Biochemist: The target is a phosphomevalonate dehydratase small subunit-like domain-containing protein from Bacillota: MSKNKIIKGRPAWGPVVEGYAFVCPNSIVGWNGADVKTGIVTEKGNVHYGDSFAGKIIVMPCSRGSLGWSDMFRNSEYNGVGPIGYVFTTMDSKCGTAIFNTRRPCVADFPANCDPCKEIHDGDYIRLDGINGTVEILTPVEGE

The starting minibinder is: MSEIEILKEILKEMEKSGENPELIYFVKVFKNDKDFSKDELDTLLEAIIEISKSKKVVDIAKRFLKKNR

The predicted pose of the binder on its target:
């Protein structure tokens, strides 16, 4: 039996990916909250302002802001600077559109007593299994 | 036919044909959210056409995608 922390949500899109968690508890605003050529969060006041989500597994509650939210991830994917996987506390249609535009592994719709933004710490090395609907913390960030 | 009625028709055929559970899940997400644009609906319809192995489901999605022109 694994001694690693595992949380379970709804399997949304396979397959499996491993990477560093990029935890955005306040999501990222609309279509212009990130620079799609670099993956850098440009929304002032965001906990990741100035950080790039390129190559990370993004963890956030759901979409936030106006039309074009999913295009932020579509265009980042096209430019080679998008996340490699997605964890959403709650799937909404904009998040769903982002998954169809990127085809990256995704787990979403976690139980009410399991907030992935609190259970996964920024910088944890995780395994996102979009087939079985699990996120496993392989290496927690030290000192956090 | 409204966008929600489109999603209901597609979902009915998906359930009848034993469609891929991931695809059924996303159709239900859109149907329940109701806050999606025509472009977002077209993205879902295009994904259905690409992924579904049911000819009837694909034909329905193609019909509705053409109506969004």

Structural biologist: All structures and binding outcomes here are computed predictions, not laboratory measurements.

Biochemist: How would you categorise p.Phe26Met + p.Ser37Trp + p.Ala47Phe?

Structural biologist: Strongly affinity-reducing, by prediction. In helix 2, Met26 loses the old ring's contacts with target Trp13 and Gly96. Loop residue Trp37 reaches target Leu67, and Phe47 in helix 3 adds target Trp13 and Arg103, but the added bulk apparently cannot compensate.

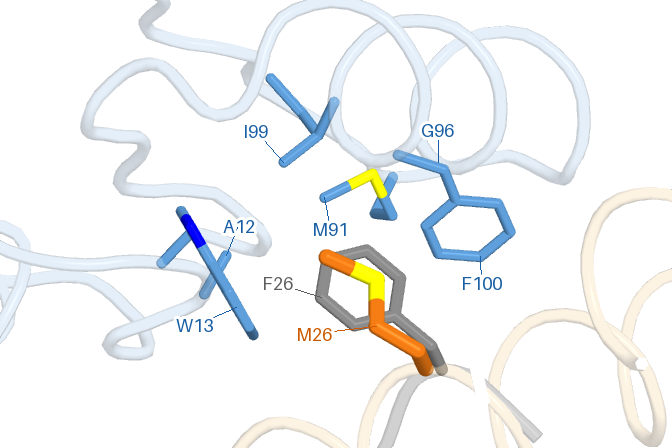
The p.Phe26Met swap (old side chain gray, new orange) beside target Trp13, Met91 and Phe100 (blue). Here and below, any dashes link polar atoms that lie close in one sampled model; the description keeps to bonds found in a majority of the models.

Biochemist: Evaluate the effect of p.Glu22Trp + p.Phe36Ser + p.Thr43Gly.

Structural biologist: Predicted affinity drops sharply. Trp22 in helix 2 adds target Ala12, and loop position 36 still only grazes the target. Gly43 gives up packing against target Thr97, and its flexibility may destabilise helix 3.

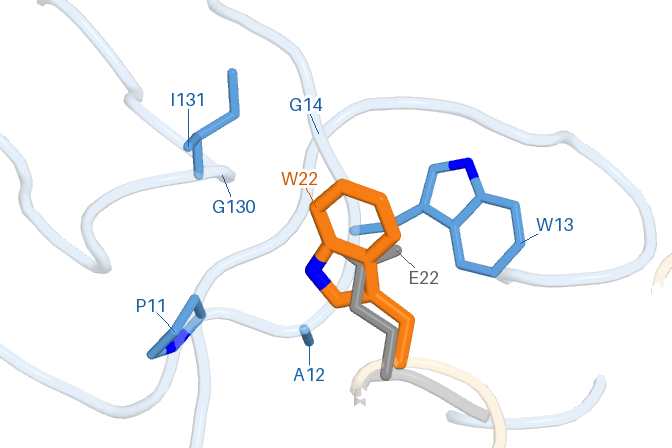
The p.Glu22Trp swap beside target Pro11, Ala12 and Trp13.

Biochemist: Would p.Pro21Tyr + p.Tyr25Met + p.Asp33Asn compromise the binder's hold?

Structural biologist: Yes, severely, in the prediction. No reliable bound arrangement emerges, so I can reason only from the old contacts. Tyr25 in helix 2 lies against target Arg10, Ala12 and Met91 and donates a hydrogen bond to target Asp109, which methionine cannot do.

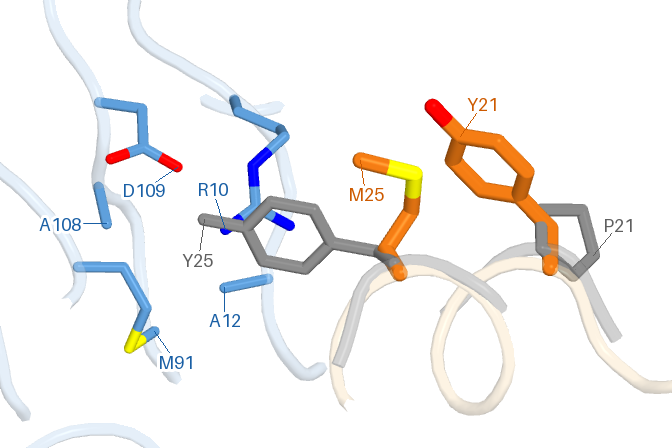
The p.Tyr25Met + p.Pro21Tyr swaps near target Arg10, Met91 and Asp109.

Biochemist: Which category fits p.Phe36Leu + p.Glu40Asp?

Structural biologist: Affinity-enhancing, as modelled, and this becomes the baseline. Glu40 in helix 3 simply rests on target Thr97; the shorter Asp40 hydrogen-bonds to it and forms a salt bridge with target Lys94. Position 36 remains peripheral, though either swap could contribute.

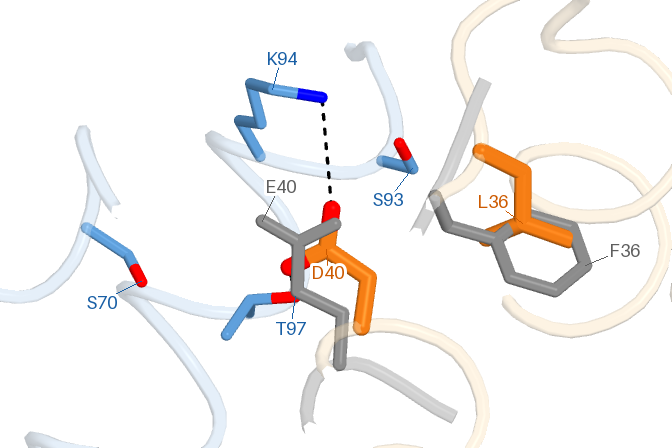
The p.Glu40Asp + p.Phe36Leu swaps near target Ser93, Lys94 and Thr97.

Biochemist: What does p.Tyr25His + p.Phe26Tyr + p.Asp33Ser + p.Ala47Glu do to affinity?

Structural biologist: Computed affinity falls far below the baseline, with no dependable pose. Loop residue Asp33 hydrogen-bonds to both backbone and side chain of target Ser93, which a short serine may not manage. Glu47 also brings charge to a position facing hydrophobic target Phe100.

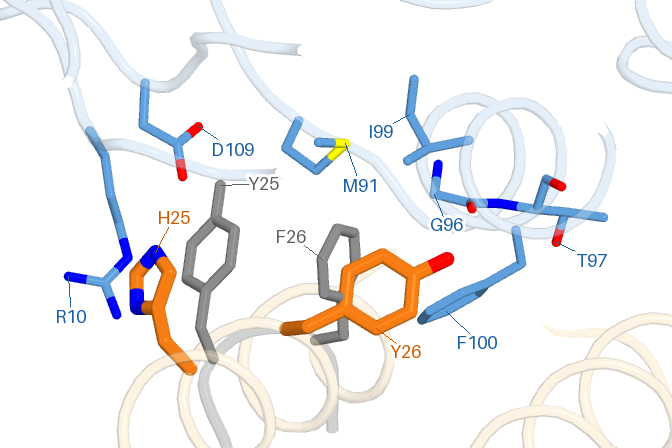
The p.Phe26Tyr + p.Tyr25His swaps, overlaid on the earlier pose, near target Met91, Phe100 and Asp109.

Biochemist: Would p.Glu22Lys + p.Tyr25Phe + p.Phe26Leu + p.Asp40Leu loosen the hold?

Structural biologist: Yes, the predicted hold is far weaker, and placement is uncertain. Phe25 lacks the hydroxyl that bonds to target Asp109, and Leu40 cannot pair with target Lys94, so lost polar anchoring is plausible.

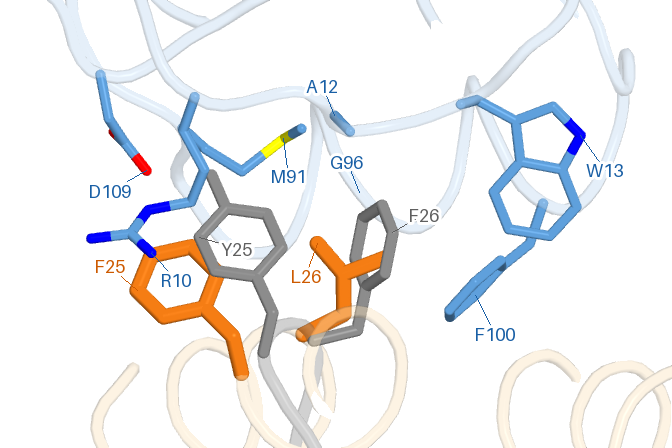
The p.Phe26Leu + p.Tyr25Phe swaps near target Trp13, Phe100 and Asp109.

Biochemist: Categorise p.Tyr25Gln + p.Ala47Leu.

Structural biologist: Strongly affinity-reducing in the model, with no trustworthy pose. Glutamine can hydrogen-bond but lacks the broad ring that covers target Arg10, Ala12 and Met91. Leu47 might also fit poorly against target Phe100.

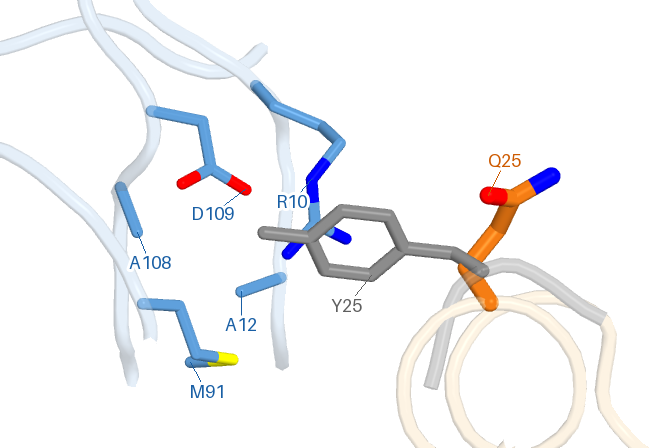
The p.Tyr25Gln swap near target Arg10, Met91 and Asp109.

Biochemist: How does p.Leu44Met + p.Glu50Gln affect affinity?

Structural biologist: Predicted affinity decreases greatly. In helix 3, Met44 still meets target Phe100, while neutral Gln50 trades a salt bridge with target Arg103 for a hydrogen bond. Binder Asp35 and Asp40 also lose their bonds to target Lys94, so the harm may be distributed.

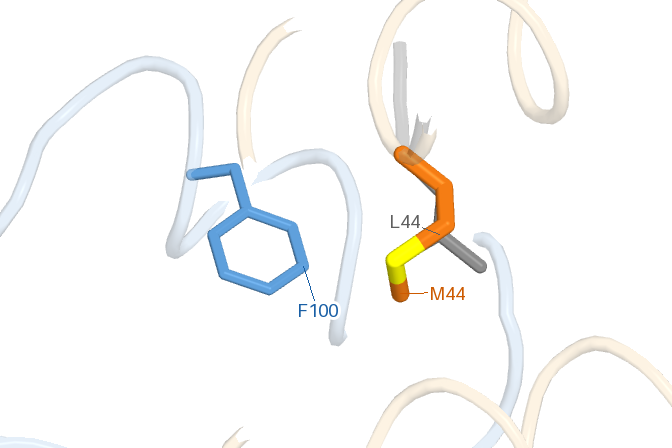
The p.Leu44Met swap beside target Phe100.

Biochemist: Is p.Phe26Ser + p.Asp35Phe + p.Ser37Asp likely to compromise the hold?

Structural biologist: Yes, a large loss is predicted, and the binder cannot be placed reliably. Small, polar Ser26 probably leaves bare the patch around target Trp13, Met91 and Phe100. The loop swaps may also disturb the backbone bond to target Lys94.

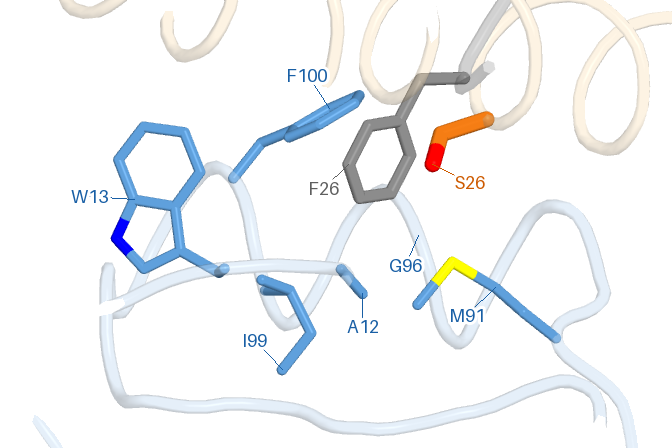
The p.Phe26Ser swap near target Trp13, Met91 and Phe100.

Biochemist: How would you class p.Val29Leu + p.Leu36Pro + p.Leu44Met?

Structural biologist: As greatly reducing predicted affinity. Leu29 in helix 2 exchanges target Asp92 for Ser93, while Pro36 and Met44 make no stable contact. Binder Tyr25 loses target Met91, and binder Phe26 loses target Ala12 and Trp13, suggesting a shifted interface.

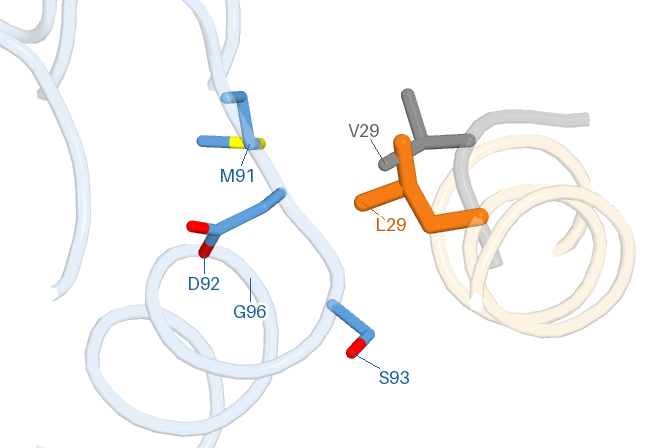
The p.Val29Leu swap near target Met91, Asp92 and Ser93.

Biochemist: Evaluate p.Glu22Val + p.Leu44Phe + p.Ala47Val + p.Ile51Tyr.

Structural biologist: Predicted affinity increases, giving a new baseline. Val22 settles against target Trp13, which glutamate only brushed, and the larger Phe44 and Val47 meet target Phe100. Tyr51 in helix 3 keeps target Trp13 and adds a hydrogen bond to target Arg103. Together these seem to outweigh lost bonds to target Lys94.

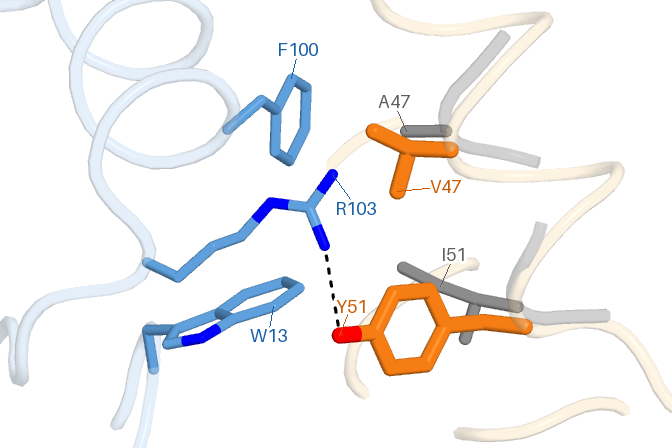
The p.Ile51Tyr + p.Ala47Val swaps near target Trp13, Phe100 and Arg103.

Biochemist: Would p.Tyr25Phe + p.Asp40Leu + p.Val47Ile weaken the hold?

Structural biologist: Yes, the modelled hold is far poorer, without a credible pose. The swaps remove the groups that hydrogen-bond to target Asp109 and Thr97, and hydrophobic bulk appears to be no substitute.

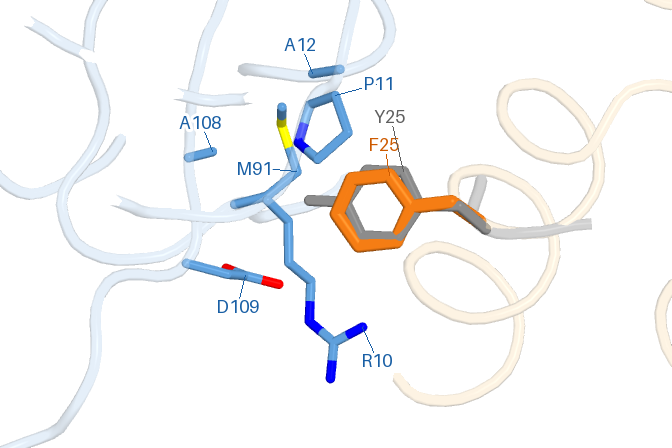
The p.Tyr25Phe swap near target Arg10, Met91 and Asp109.

Biochemist: Where does p.Asp40Glu + p.Phe44Leu + p.Tyr51Leu belong?

Structural biologist: It is about affinity-neutral by prediction, so the baseline stays. The leucines keep contact with target Phe100 and Trp13. Hydrogen bonds to target Arg103 and Thr97 go, but Glu40 bonds to target Ser93 and pairs with target Lys94, perhaps compensating.

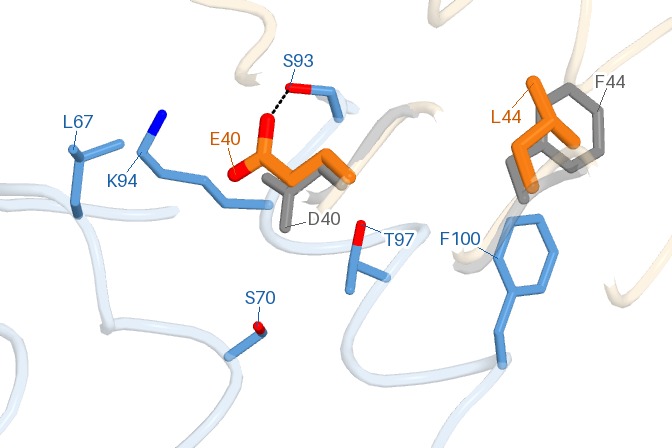
The p.Asp40Glu + p.Phe44Leu swaps near target Ser93, Lys94, Thr97 and Phe100.

Biochemist: What is the effect of p.Val22Ile + p.Phe26Tyr + p.Ser37Thr?

Structural biologist: Computed affinity rises, and this variant becomes the baseline. Ile22 extends from target Trp13 onto Pro11 and Ala12. Tyr26 gives up target Trp13 but keeps its other packing and hydrogen-bonds to the backbone of target Ala12. Thr37 sits against target Leu67, which serine only skimmed. Any of these may help.

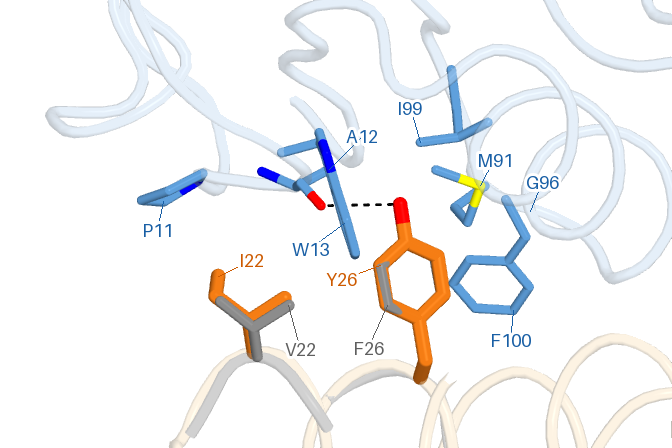
The p.Phe26Tyr + p.Val22Ile swaps near target Pro11, Ala12, Trp13 and Phe100.

Biochemist: Would p.Ile22Val + p.Glu50Gln compromise the hold?

Structural biologist: Unlikely; the predicted hold is about the same, and the baseline stands. Val22 retains only target Trp13, and Gln50 replaces the salt bridge to target Arg103 with a hydrogen bond. That charge looks dispensable here, which casts suspicion on Met44 in the earlier Gln50 variant, although the backgrounds differ.

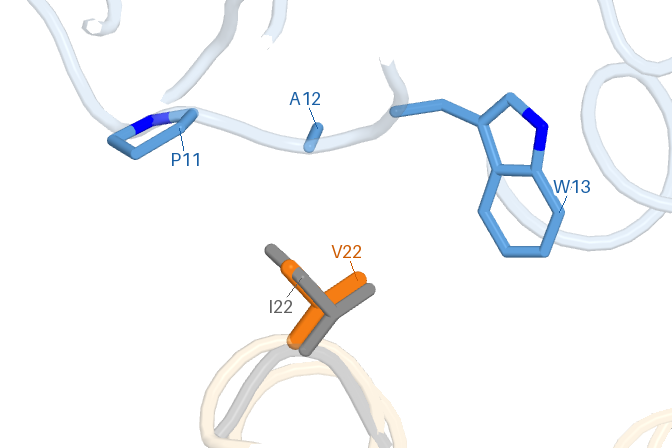
The p.Ile22Val swap beside target Pro11, Ala12 and Trp13.

Biochemist: Categorise p.Tyr25Arg + p.Phe30Ile + p.Val47Ala.

Structural biologist: Strongly affinity-reducing, as computed, with the pose unresolved. Arg25 might be repelled by target Arg10. Ile30 removes a helix 2 ring lying on target Ser93, Gly96 and Phe100, and Ala47 offers less surface to target Trp13 and Phe100.

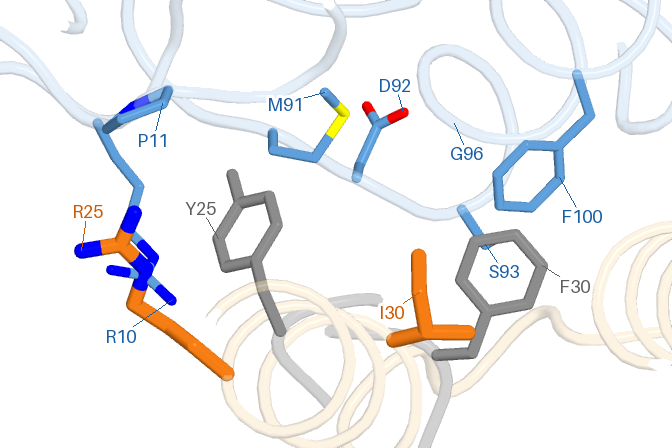
The p.Tyr25Arg + p.Phe30Ile swaps, overlaid on the earlier pose, near target Arg10, Ser93 and Phe100.

Biochemist: How does affinity respond to p.Ile22Gly + p.Asp35Leu + p.Thr37Val + p.Glu50Asp?

Structural biologist: It is predicted to fall steeply, with no convincing placement. Gly22 has no side chain to cover target Pro11, Ala12 and Trp13. The loop beside target Leu67 loses polar groups, and Asp50 may fall short of target Arg103.

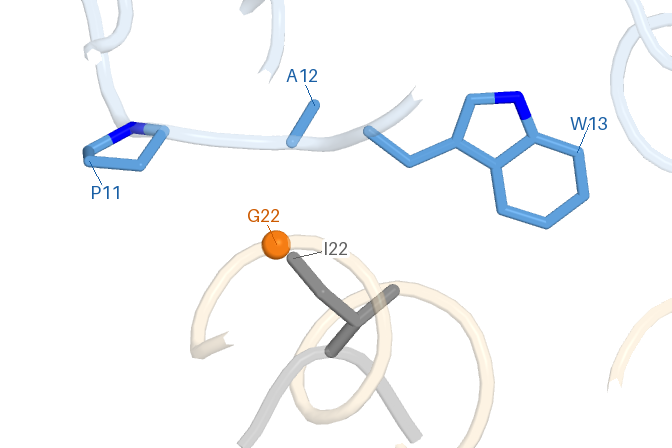
The p.Ile22Gly swap beside target Pro11, Ala12 and Trp13.

Biochemist: Would p.Phe30Gln + p.Asp33Tyr loosen the hold?

Structural biologist: Yes, a far weaker hold is expected, and the geometry is uncertain. Polar Gln30 replaces the ring against target Gly96 and Phe100, while bulky Tyr33 probably cannot reproduce aspartate's hydrogen bonds to target Ser93.

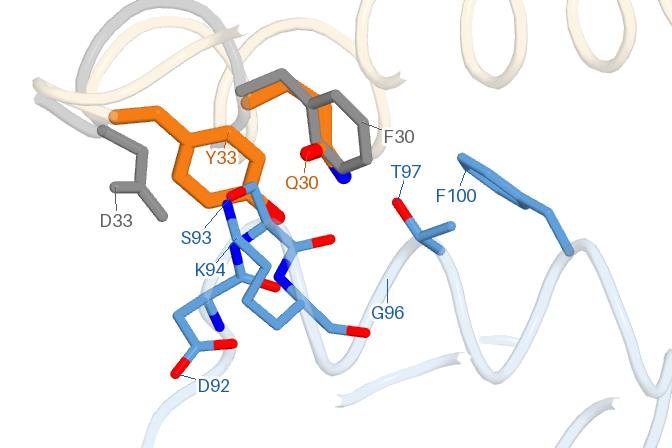
The p.Asp33Tyr + p.Phe30Gln swaps, overlaid on the earlier pose, near target Ser93, Gly96 and Phe100.

Biochemist: Which design is best overall?

Structural biologist: The baseline carrying p.Glu22Ile + p.Phe26Tyr + p.Phe36Leu + p.Ser37Thr + p.Glu40Asp + p.Leu44Phe + p.Ala47Val + p.Ile51Tyr. Its interface is confidently modelled, and it is predicted to bind far better than the start: MSEIEILKEILKEMEKSGENPILIYYVKVFKNDKDLTKDDLDTFLEVIIEYSKSKKVVDIAKRFLKKNR

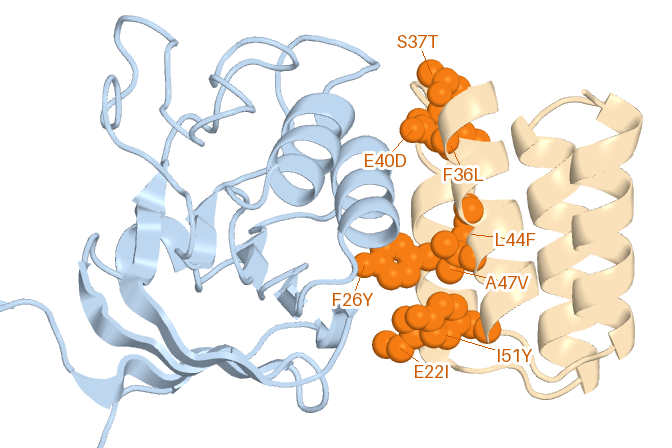
The final complex, target pale blue and binder pale orange, with side chains that differ from the start as orange spheres.

Biochemist: What does this target want from a binder?

Structural biologist: The predictions favor hydrophobic cover over target Trp13, Met91 and Phe100: aromatic rings at binder positions 25, 26 and 30, isoleucine or valine at 22, valine at 29 and 47, phenylalanine or leucine at 44, and tyrosine or leucine at 51.

Around that core they favor polar anchors: binder Tyr25 to target Asp109, binder Tyr26 to the target Ala12 backbone, binder Asp33 to target Ser93, an acid at 40 near target Lys94 and Thr97, and glutamate or glutamine at 50 for target Arg103.

They disfavor replacing binder Tyr25 or Asp33, removing the rings at 26 or 30, methionine at 44, and glycine in the contacting helices. Because the swaps come in groups, each single-position preference remains an inference.